User: What surface does this nanobody cover on its target, a DNA alkylation repair protein from Bacillota?

Target: MDKYNKMRILFEQYSNSEKAREMSKYMRNMFKFYGIPTPIRKSLYKDFLKEEKQSKQVDWNFLNQCFQDEHREFQYLVYDYLIKLNKFLSYEDISKIENYIRNKQWWDTIDFFDQELEPLG

Starting nanobody: QVQLQESGGGLVQAGGSLRLSCAASGNTDSIDLMGWYRQAPGKEREFVAAITRDGTTAYADSVKGRFTISRDNAKNTVYLQMNSLKPEDTAVYYCASQAGRYWGQGTQVTVSS

Predicted starting complex, target first:
Amino acid sequence: MDKYNKMRILFEQYSNSEKAREMSKYMRNMFKFYGIPTPIRKSLYKDFLKEEKQSKQVDWNFLNQCFQDEHREFQYLVYDYLIKLNKFLSYEDISKIENYIRNKQWWDTIDFFDQELEPLG
Amino acid sequence: QVQLQESGGGLVQAGGSLRLSCAASGNTDSIDLMGWYRQAPGKEREFVAAITRDGTTAYADSVKGRFTISRDNAKNTVYLQMNSLKPEDTAVYYCASQAGRYWGQGTQVTVSS
């Protein structure tokens, strides 16, 4: 089973429909959620991100699969992944990150673009 | 290199209560998320509840309002207070850490009608 599907199953196990509705309402129903609070969400993939950093390269296929998922928690995972592995981003990767930002229009990802990509270039 | 030890399982009548405990030992400095899963005969293992070091909790819809998870960080122990138990809560309850990287041996909870 690939990394995306393993993570999806894990997120589904921790889903909470009441929390999902509250989070979606807070975001004016613009996004779906599994309903996983941030401290728990980050703990679920902490070891995974550590292992990914040890590979010293970004898995763009995995990130694209996560980004296409409709649940906001996967968008937060893409953001956290890129922050964790920011040292392995190249100048050529900027267009991929810009594509993520344009498609979702998220303030958190805009902050990432300004903060993490400026040193590259 | 984390060991998890559950305790507190048993037989109880519907409507009753039980309190499960799970003590973590070994290399516990890296443990943040601890929680409970359960497996009933003929069913897949399912999530029950989890808690982080800072006290953030999550519950499966089926147990919300009836079960309460808590932890004592000094003892590296989590507790599951199970109230208003139903026969469908009958299962082996497993303690888990790090999103299921470490598992205990399980403790049987049986709720009779």

Reply: It covers a mostly helical patch, where the target's Tyr14, Pro39, Ile40 and Leu44 offer nonpolar surface, bordered by polar Asn16, Ser17, Glu18, Ser43 and Asp47. Every structure and outcome here comes from computation rather than experiment. Numbering is sequential along each chain, not by an antibody scheme.

User: What happens if the binder takes Leu33 to Ser, Thr52 to Pro, Gln98 to Asn and Ala99 to Gly?

Reply: CDR1's Leu33 rests against the target's Tyr14, Ile40, Ser43 and Leu44, and CDR2's Thr52 against Pro39 and Ile40. In CDR3, Gln98 hydrogen-bonds to target Asp47, while Ala99 meets Leu10 and Leu44. The set is predicted to be harmful. No reliable pose emerges, perhaps because nonpolar contact is lost.

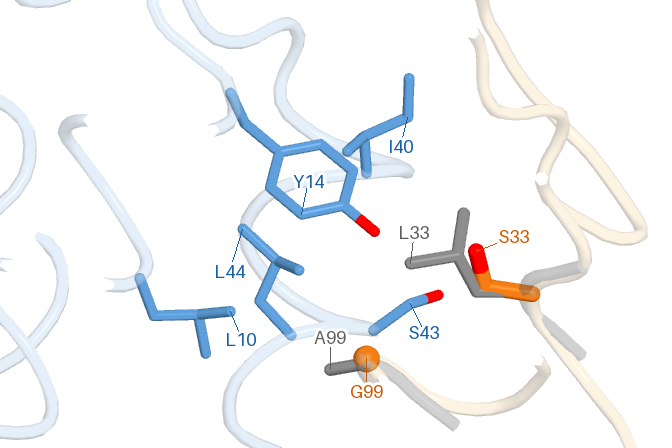
Ala99 to Gly and Leu33 to Ser, overlaid on the earlier pose near target Tyr14 and Leu44, with old side chains gray, new ones orange and target residues blue. Throughout, dashed lines are the polar contacts of just the one model drawn; some don't hold up in repeat predictions, and the text doesn't count them.

User: What about Ser30 to Trp, Asp32 to Asn and Asp54 to Phe?

Reply: Asp32 hydrogen-bonds to target Ser43; Ser30 and Asp54 only graze Lys46 and Pro39, respectively. The modelled interface deteriorates, and the binder's placement becomes uncertain. Two new aromatics may fit poorly at the rim.

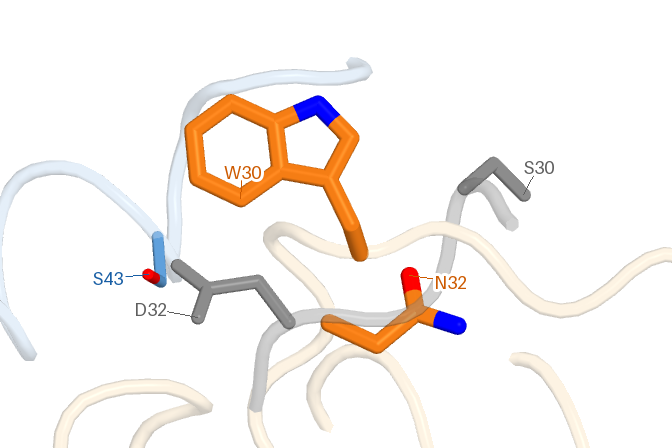
Ser30 to Trp and Asp32 to Asn, overlaid on the earlier pose near target Ser43.

User: And Arg101 to Gly alone?

Reply: This CDR3 arginine forms a salt bridge with target Asp47. Removing it is predicted to be harmful, leaving no dependable pose. Glycine cannot pair with the acid and may loosen the loop.

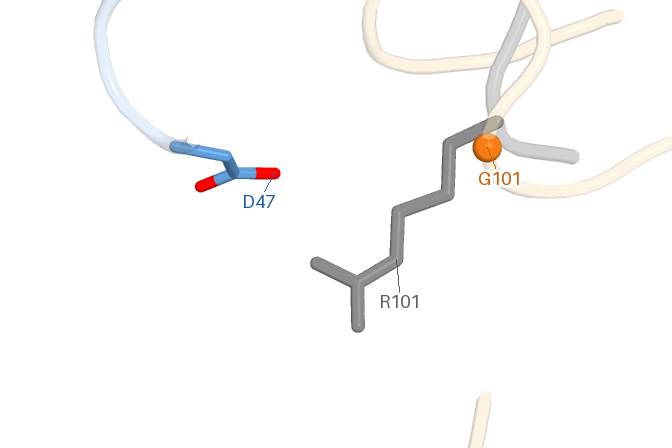
Arg101 to Gly beside target Asp47.

User: How do Leu33 to Ala, Thr52 to Ser and Ala58 to Val fare?

Reply: All three touch target Ile40, with Leu33 also reaching Tyr14, Ser43 and Leu44, and Thr52 reaching Pro39. The modelled interface deteriorates. Docking is uncertain, possibly because two shortened side chains cover less of this patch.

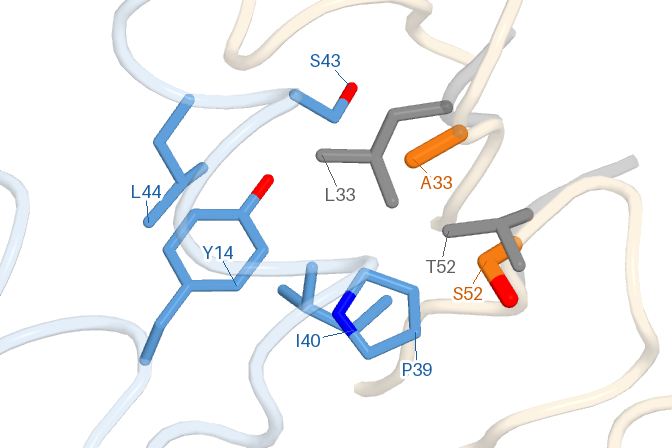
Leu33 to Ala and Thr52 to Ser around target Tyr14, Pro39 and Ile40.

User: Suppose Arg101 to Gly comes with Thr57 to Ile and Tyr59 to Pro?

Reply: Arg101 pairs with target Asp47, Thr57 skims Pro37 and Ile40, and Tyr59 makes a backbone hydrogen bond to Asn16. The combination is predicted to be harmless, without displacing the incumbent, the best design so far. Ile57 brushes Ile40, Pro59 and Gly101 hold no lasting contact, and binder Ala50 picks up target Tyr14 as other contacts fade. These changes don't explain why losing the arginine is tolerated here.

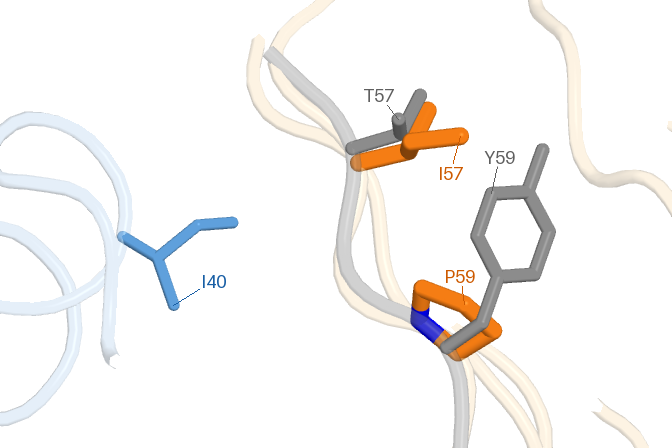
Thr57 to Ile and Tyr59 to Pro, with target Ile40.

User: What does Leu33 to Val do?

Reply: Leucine spans the target's Tyr14, Ile40, Ser43 and Leu44. The swap is predicted to be harmful and yields no trustworthy pose. Valine is also nonpolar, so reach or shape probably matters in this setting.

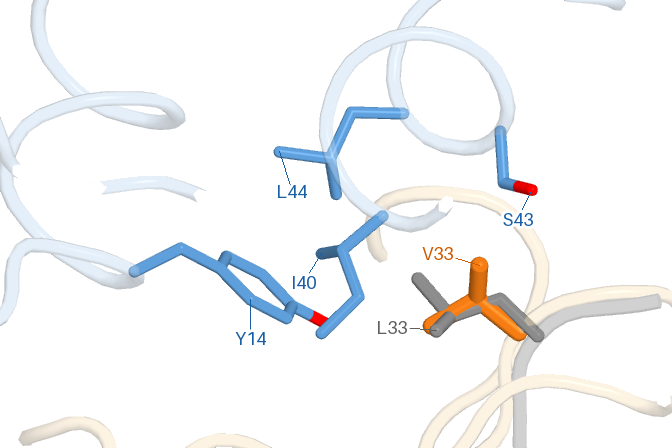
Leu33 to Val among target Tyr14, Ile40, Ser43 and Leu44.

User: How about Asp32 to Tyr, Leu33 to Gln, Asp54 to Gln and Ala99 to Thr?

Reply: Asp32 bonds to target Ser43, Leu33 covers the patch around Ile40, Asp54 grazes Pro39, and Ala99 meets Leu10 and Leu44. Here the modelled interface deteriorates. Without a settled pose, the cause cannot be traced to one mutation.

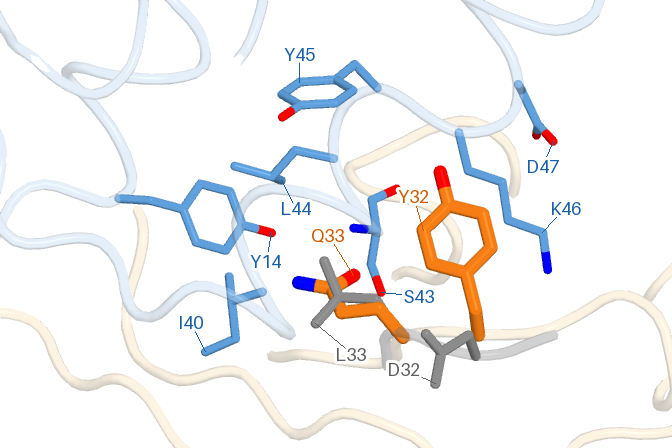
Leu33 to Gln and Asp32 to Tyr, overlaid on the earlier pose near target Ile40, Ser43 and Lys46.

User: And Asp32 to Asn, Thr52 to Ile, Gly100 to Leu and Arg101 to Glu?

Reply: Asp32 engages target Ser43, Thr52 lies on Pro39 and Ile40, Gly100 has no regular partner, and Arg101 pairs with Asp47. This group is predicted to be harmful. Placement is unreliable, and repulsion between Glu101 and target Asp47 may contribute.

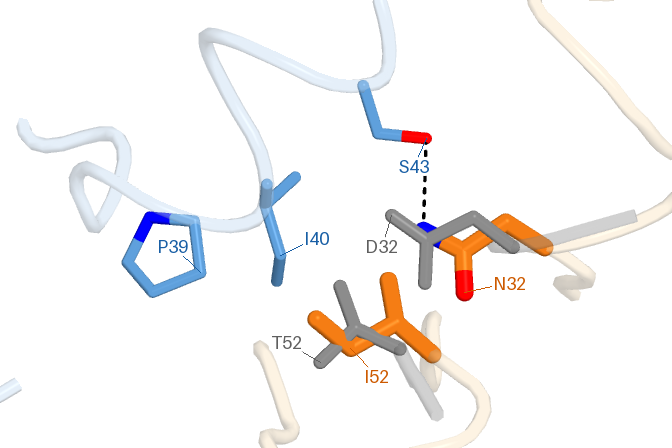
Thr52 to Ile and Asp32 to Asn near target Pro39, Ile40 and Ser43.

User: What comes of Thr56 to Val?

Reply: This CDR2 threonine sits against target Pro39 and Ile40. The modelled interface improves, making this design the incumbent. Valine keeps both contacts and adds Pro37, while binder Ala50 gains target Tyr14. A methyl in place of a hydroxyl plausibly suits these nonpolar neighbours.

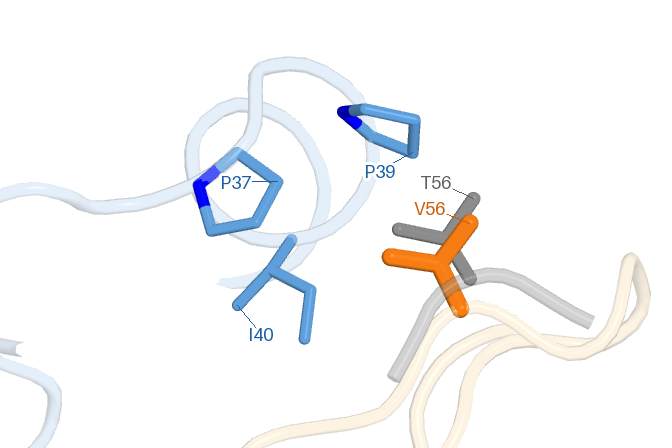
Thr56 to Val against target Pro37, Pro39 and Ile40.

User: Building on that, what about Thr57 to Tyr, Ala58 to Leu and Tyr59 to Asp?

Reply: Thr57 skims target Ile40, Ala58 rests on it, and Tyr59 now lacks a stable partner. The trio is predicted to be helpful and carries forward. Leu58 spreads across the target's Tyr14, Asn16, Lys19, Pro37 and Ile40, while Asp59 bonds to Asn16 through backbone and side chain. Tyr57 makes only glancing contacts, and Ala50 loses Tyr14. Leucine's reach is a plausible reason, though no design isolates it.

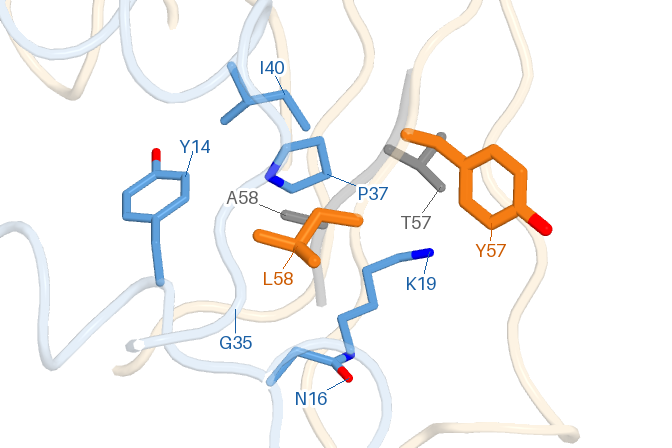
Ala58 to Leu and Thr57 to Tyr near target Tyr14, Asn16, Lys19, Pro37 and Ile40.

User: What does Leu33 to Asn do to this incumbent?

Reply: Leu33 still lies against target Tyr14, Ile40, Ser43 and Leu44. The modelled interface deteriorates sharply, with no credible pose. With these neighbours, a polar amide apparently cannot replace leucine's packing.

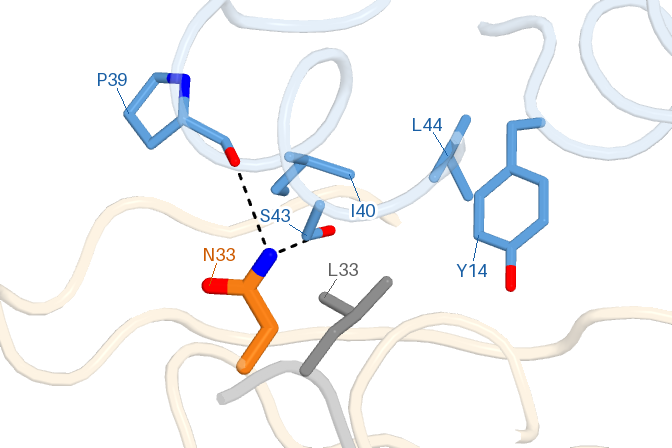
Leu33 to Asn among target Tyr14, Ile40, Ser43 and Leu44.

User: And Asp59 to Phe?

Reply: Asp59 has two hydrogen bonds to target Asn16. The mutation is predicted to be harmless, and the incumbent stays. Phenylalanine keeps only the backbone bond, suggesting that the side-chain bond is dispensable.

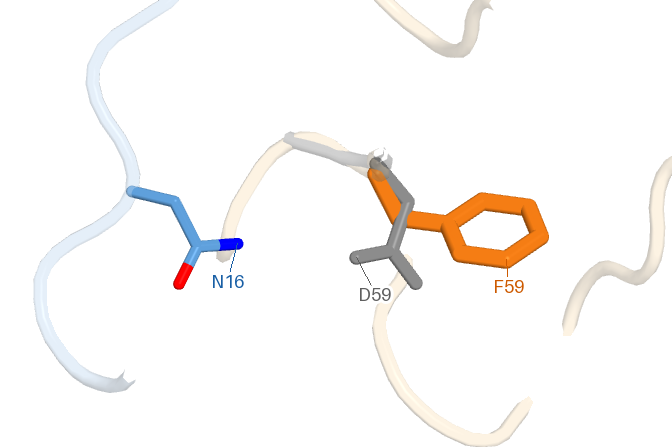
Asp59 to Phe beside target Asn16.

User: How about Leu58 to Val, Asp59 to Tyr and Gln98 to Glu?

Reply: Leu58 bridges the target's Tyr14 and Pro37 regions, Asp59 bonds to Asn16, and Gln98 now only brushes Asp47. Together they are predicted to be harmful. Glu98 gains a salt bridge to target Lys46 and Tyr59 keeps the backbone bond, but Val58 loses Tyr14 and Lys19. Since position 59 tolerates an aromatic, the shorter valine is a reasonable suspect.

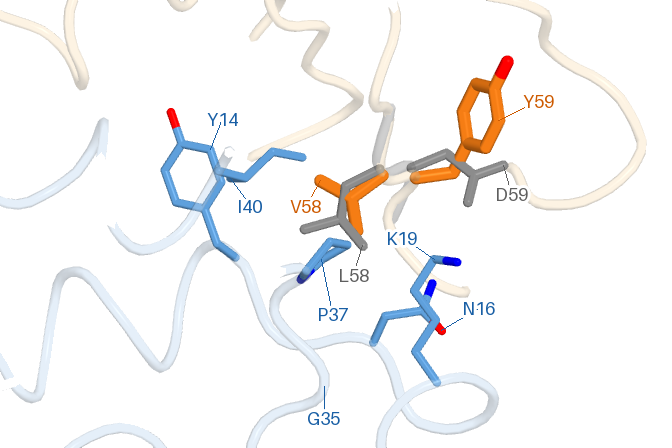
Leu58 to Val and Asp59 to Tyr near target Tyr14, Asn16 and Lys19.

User: What if it is Leu58 to Tyr, Asp59 to Thr and Gln98 to His?

Reply: Again Leu58 lies between target Tyr14 and Pro37, Asp59 holds Asn16, and Gln98 grazes Asp47. The modelled interface deteriorates badly. No firm pose results; tyrosine may be too bulky for leucine's space.

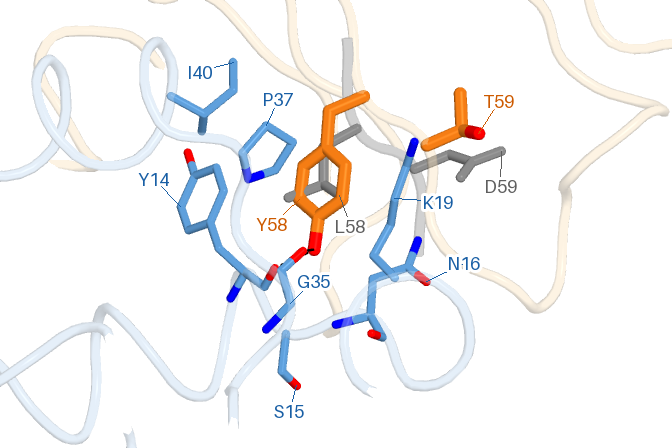
Leu58 to Tyr and Asp59 to Thr near target Tyr14, Asn16 and Pro37.

User: And Leu33 to Asn, Val56 to Thr, Gln98 to Asn and Ala99 to Thr?

Reply: Leu33 covers target Tyr14, Ile40, Ser43 and Leu44, while Val56 meets Pro39 and Ile40. Gln98 skims Asp47, and Ala99 touches Leu10 and Leu44. The modelled interface improves greatly, and this design becomes the incumbent.

Asn33 hydrogen-bonds to target Ser43. Thr99 nestles against Tyr14 and Leu44 and bonds to both backbone and side chain of Ser43. Thr56 sits on Pro37 and Pro39, and Asn98 brushes Ser43. Elsewhere, binder Asp32 trades Ser43 for a salt bridge with Lys46, and Tyr57 gains a backbone bond to Lys19.

Thr99 may take over leucine's packing, freeing position 33 to be polar. Yet Asn33 alone is predicted to be very harmful, and Thr99 appears in an earlier harmful set, so the credit belongs to the combination.

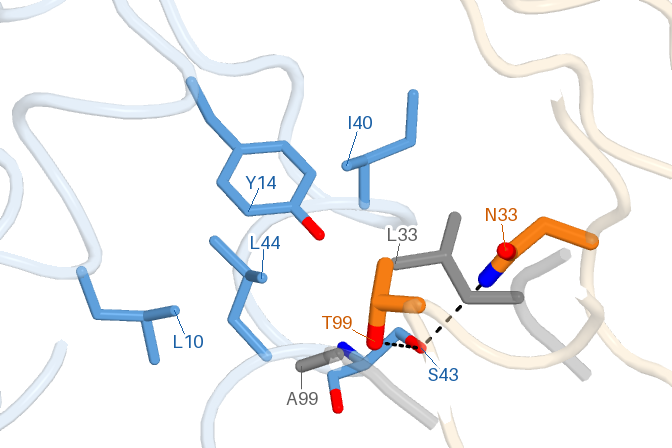
Ala99 to Thr and Leu33 to Asn around target Tyr14, Ser43 and Leu44.

User: From there, what about Thr56 to Arg, Leu58 to Phe and Arg101 to Glu?

Reply: Thr56 rests on the target's two prolines, Leu58 reaches from Tyr14 to Pro37, and Arg101 pairs with Asp47. This set is predicted to be very harmful. The pose is unresolved, but crowding in CDR2 and repulsion from target Asp47 are both plausible.

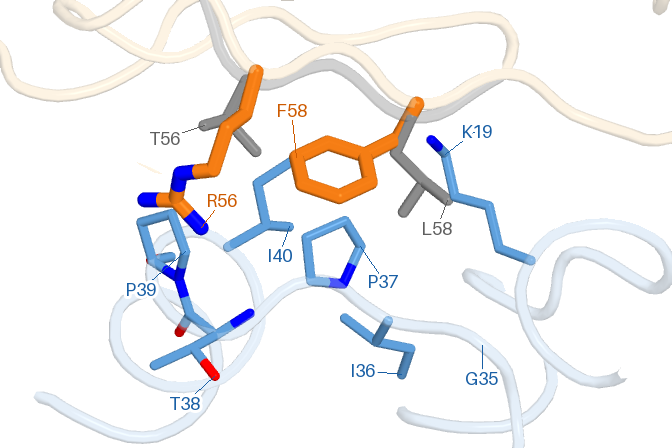
Leu58 to Phe and Thr56 to Arg, overlaid on the earlier pose near target Lys19, Pro37 and Pro39.

User: What of Asp54 to Val, Asp59 to Tyr, Thr99 to Gly and Arg101 to Asp?

Reply: Asp54 has no consistent partner, Asp59 holds target Asn16, Thr99 engages Tyr14, Ser43 and Leu44, and Arg101 pairs with Asp47. The modelled interface deteriorates severely, leaving no convincing pose. Stripping the threonine while setting an acid opposite Asp47 could explain it.

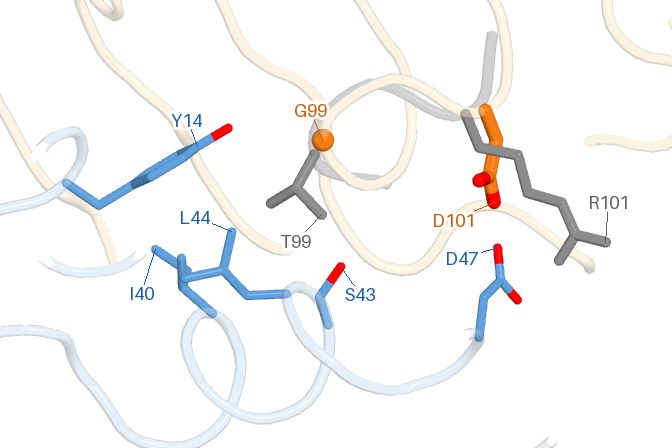
Thr99 to Gly and Arg101 to Asp, overlaid on the earlier pose near target Ser43, Leu44 and Asp47.

User: And Tyr57 to Thr, Asp59 to Tyr, Asn98 to Asp and Thr99 to Ser?

Reply: Tyr57 bonds to target Lys19 and Asp59 to Asn16. Asn98 grazes Ser43, while Thr99 bonds to it and meets Tyr14 and Leu44. These mutations are predicted to be strongly harmful, with placement in doubt. Serine keeps the hydroxyl but lacks threonine's methyl, which may matter, though the other mutations could be responsible.

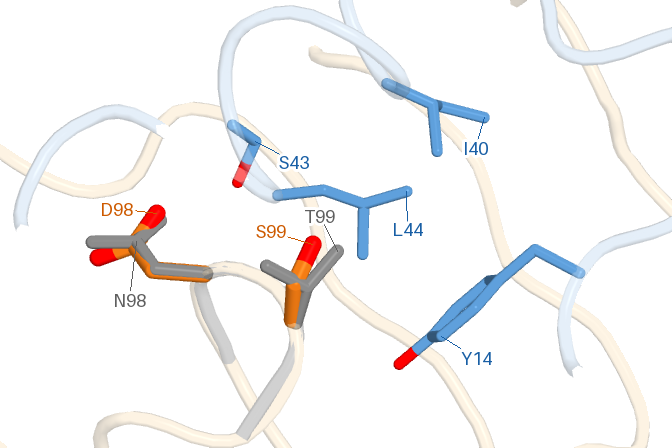
Thr99 to Ser and Asn98 to Asp, overlaid on the earlier pose near target Tyr14, Ser43 and Leu44.

User: Which design is best overall, and what does this target want?

Reply: The best carries Leu33 to Asn, Thr57 to Tyr, Ala58 to Leu, Tyr59 to Asp, Gln98 to Asn and Ala99 to Thr, with position 56 back at threonine. Its modelled interface is confidently placed and much improved over the start.

Final nanobody: QVQLQESGGGLVQAGGSLRLSCAASGNTDSIDNMGWYRQAPGKEREFVAAITRDGTYLDADSVKGRFTISRDNAKNTVYLQMNSLKPEDTAVYYCASNTGRYWGQGTQVTVSS

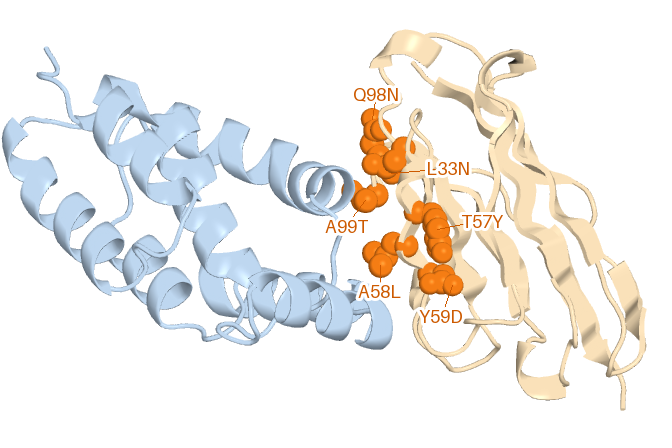
The whole final complex, target pale blue and binder pale orange, with side chains that differ from the start as orange spheres.

The predictions favor leucine at binder position 58, between target Tyr14 and Pro37, and compact threonine or valine at 56 against the prolines. Positions 33 and 99 are best chosen together: leucine with alanine or, better in the final setting, asparagine with threonine, both bonding to target Ser43. Position 59 seems to need mainly its backbone bond to Asn16.

The favored design also keeps framework Tyr37 and Phe47 on target Tyr14, and Asp61 on Ser17. Its salt bridges join binder Asp32, Lys64 and Arg101 to target Lys46, Glu18 and Asp47, respectively.

The predictions argue against replacing Leu33 alone. More tentatively, since the evidence comes from combined mutations, they disfavor aromatics or valine at 58, glycine or serine at 99, and an acid at 101.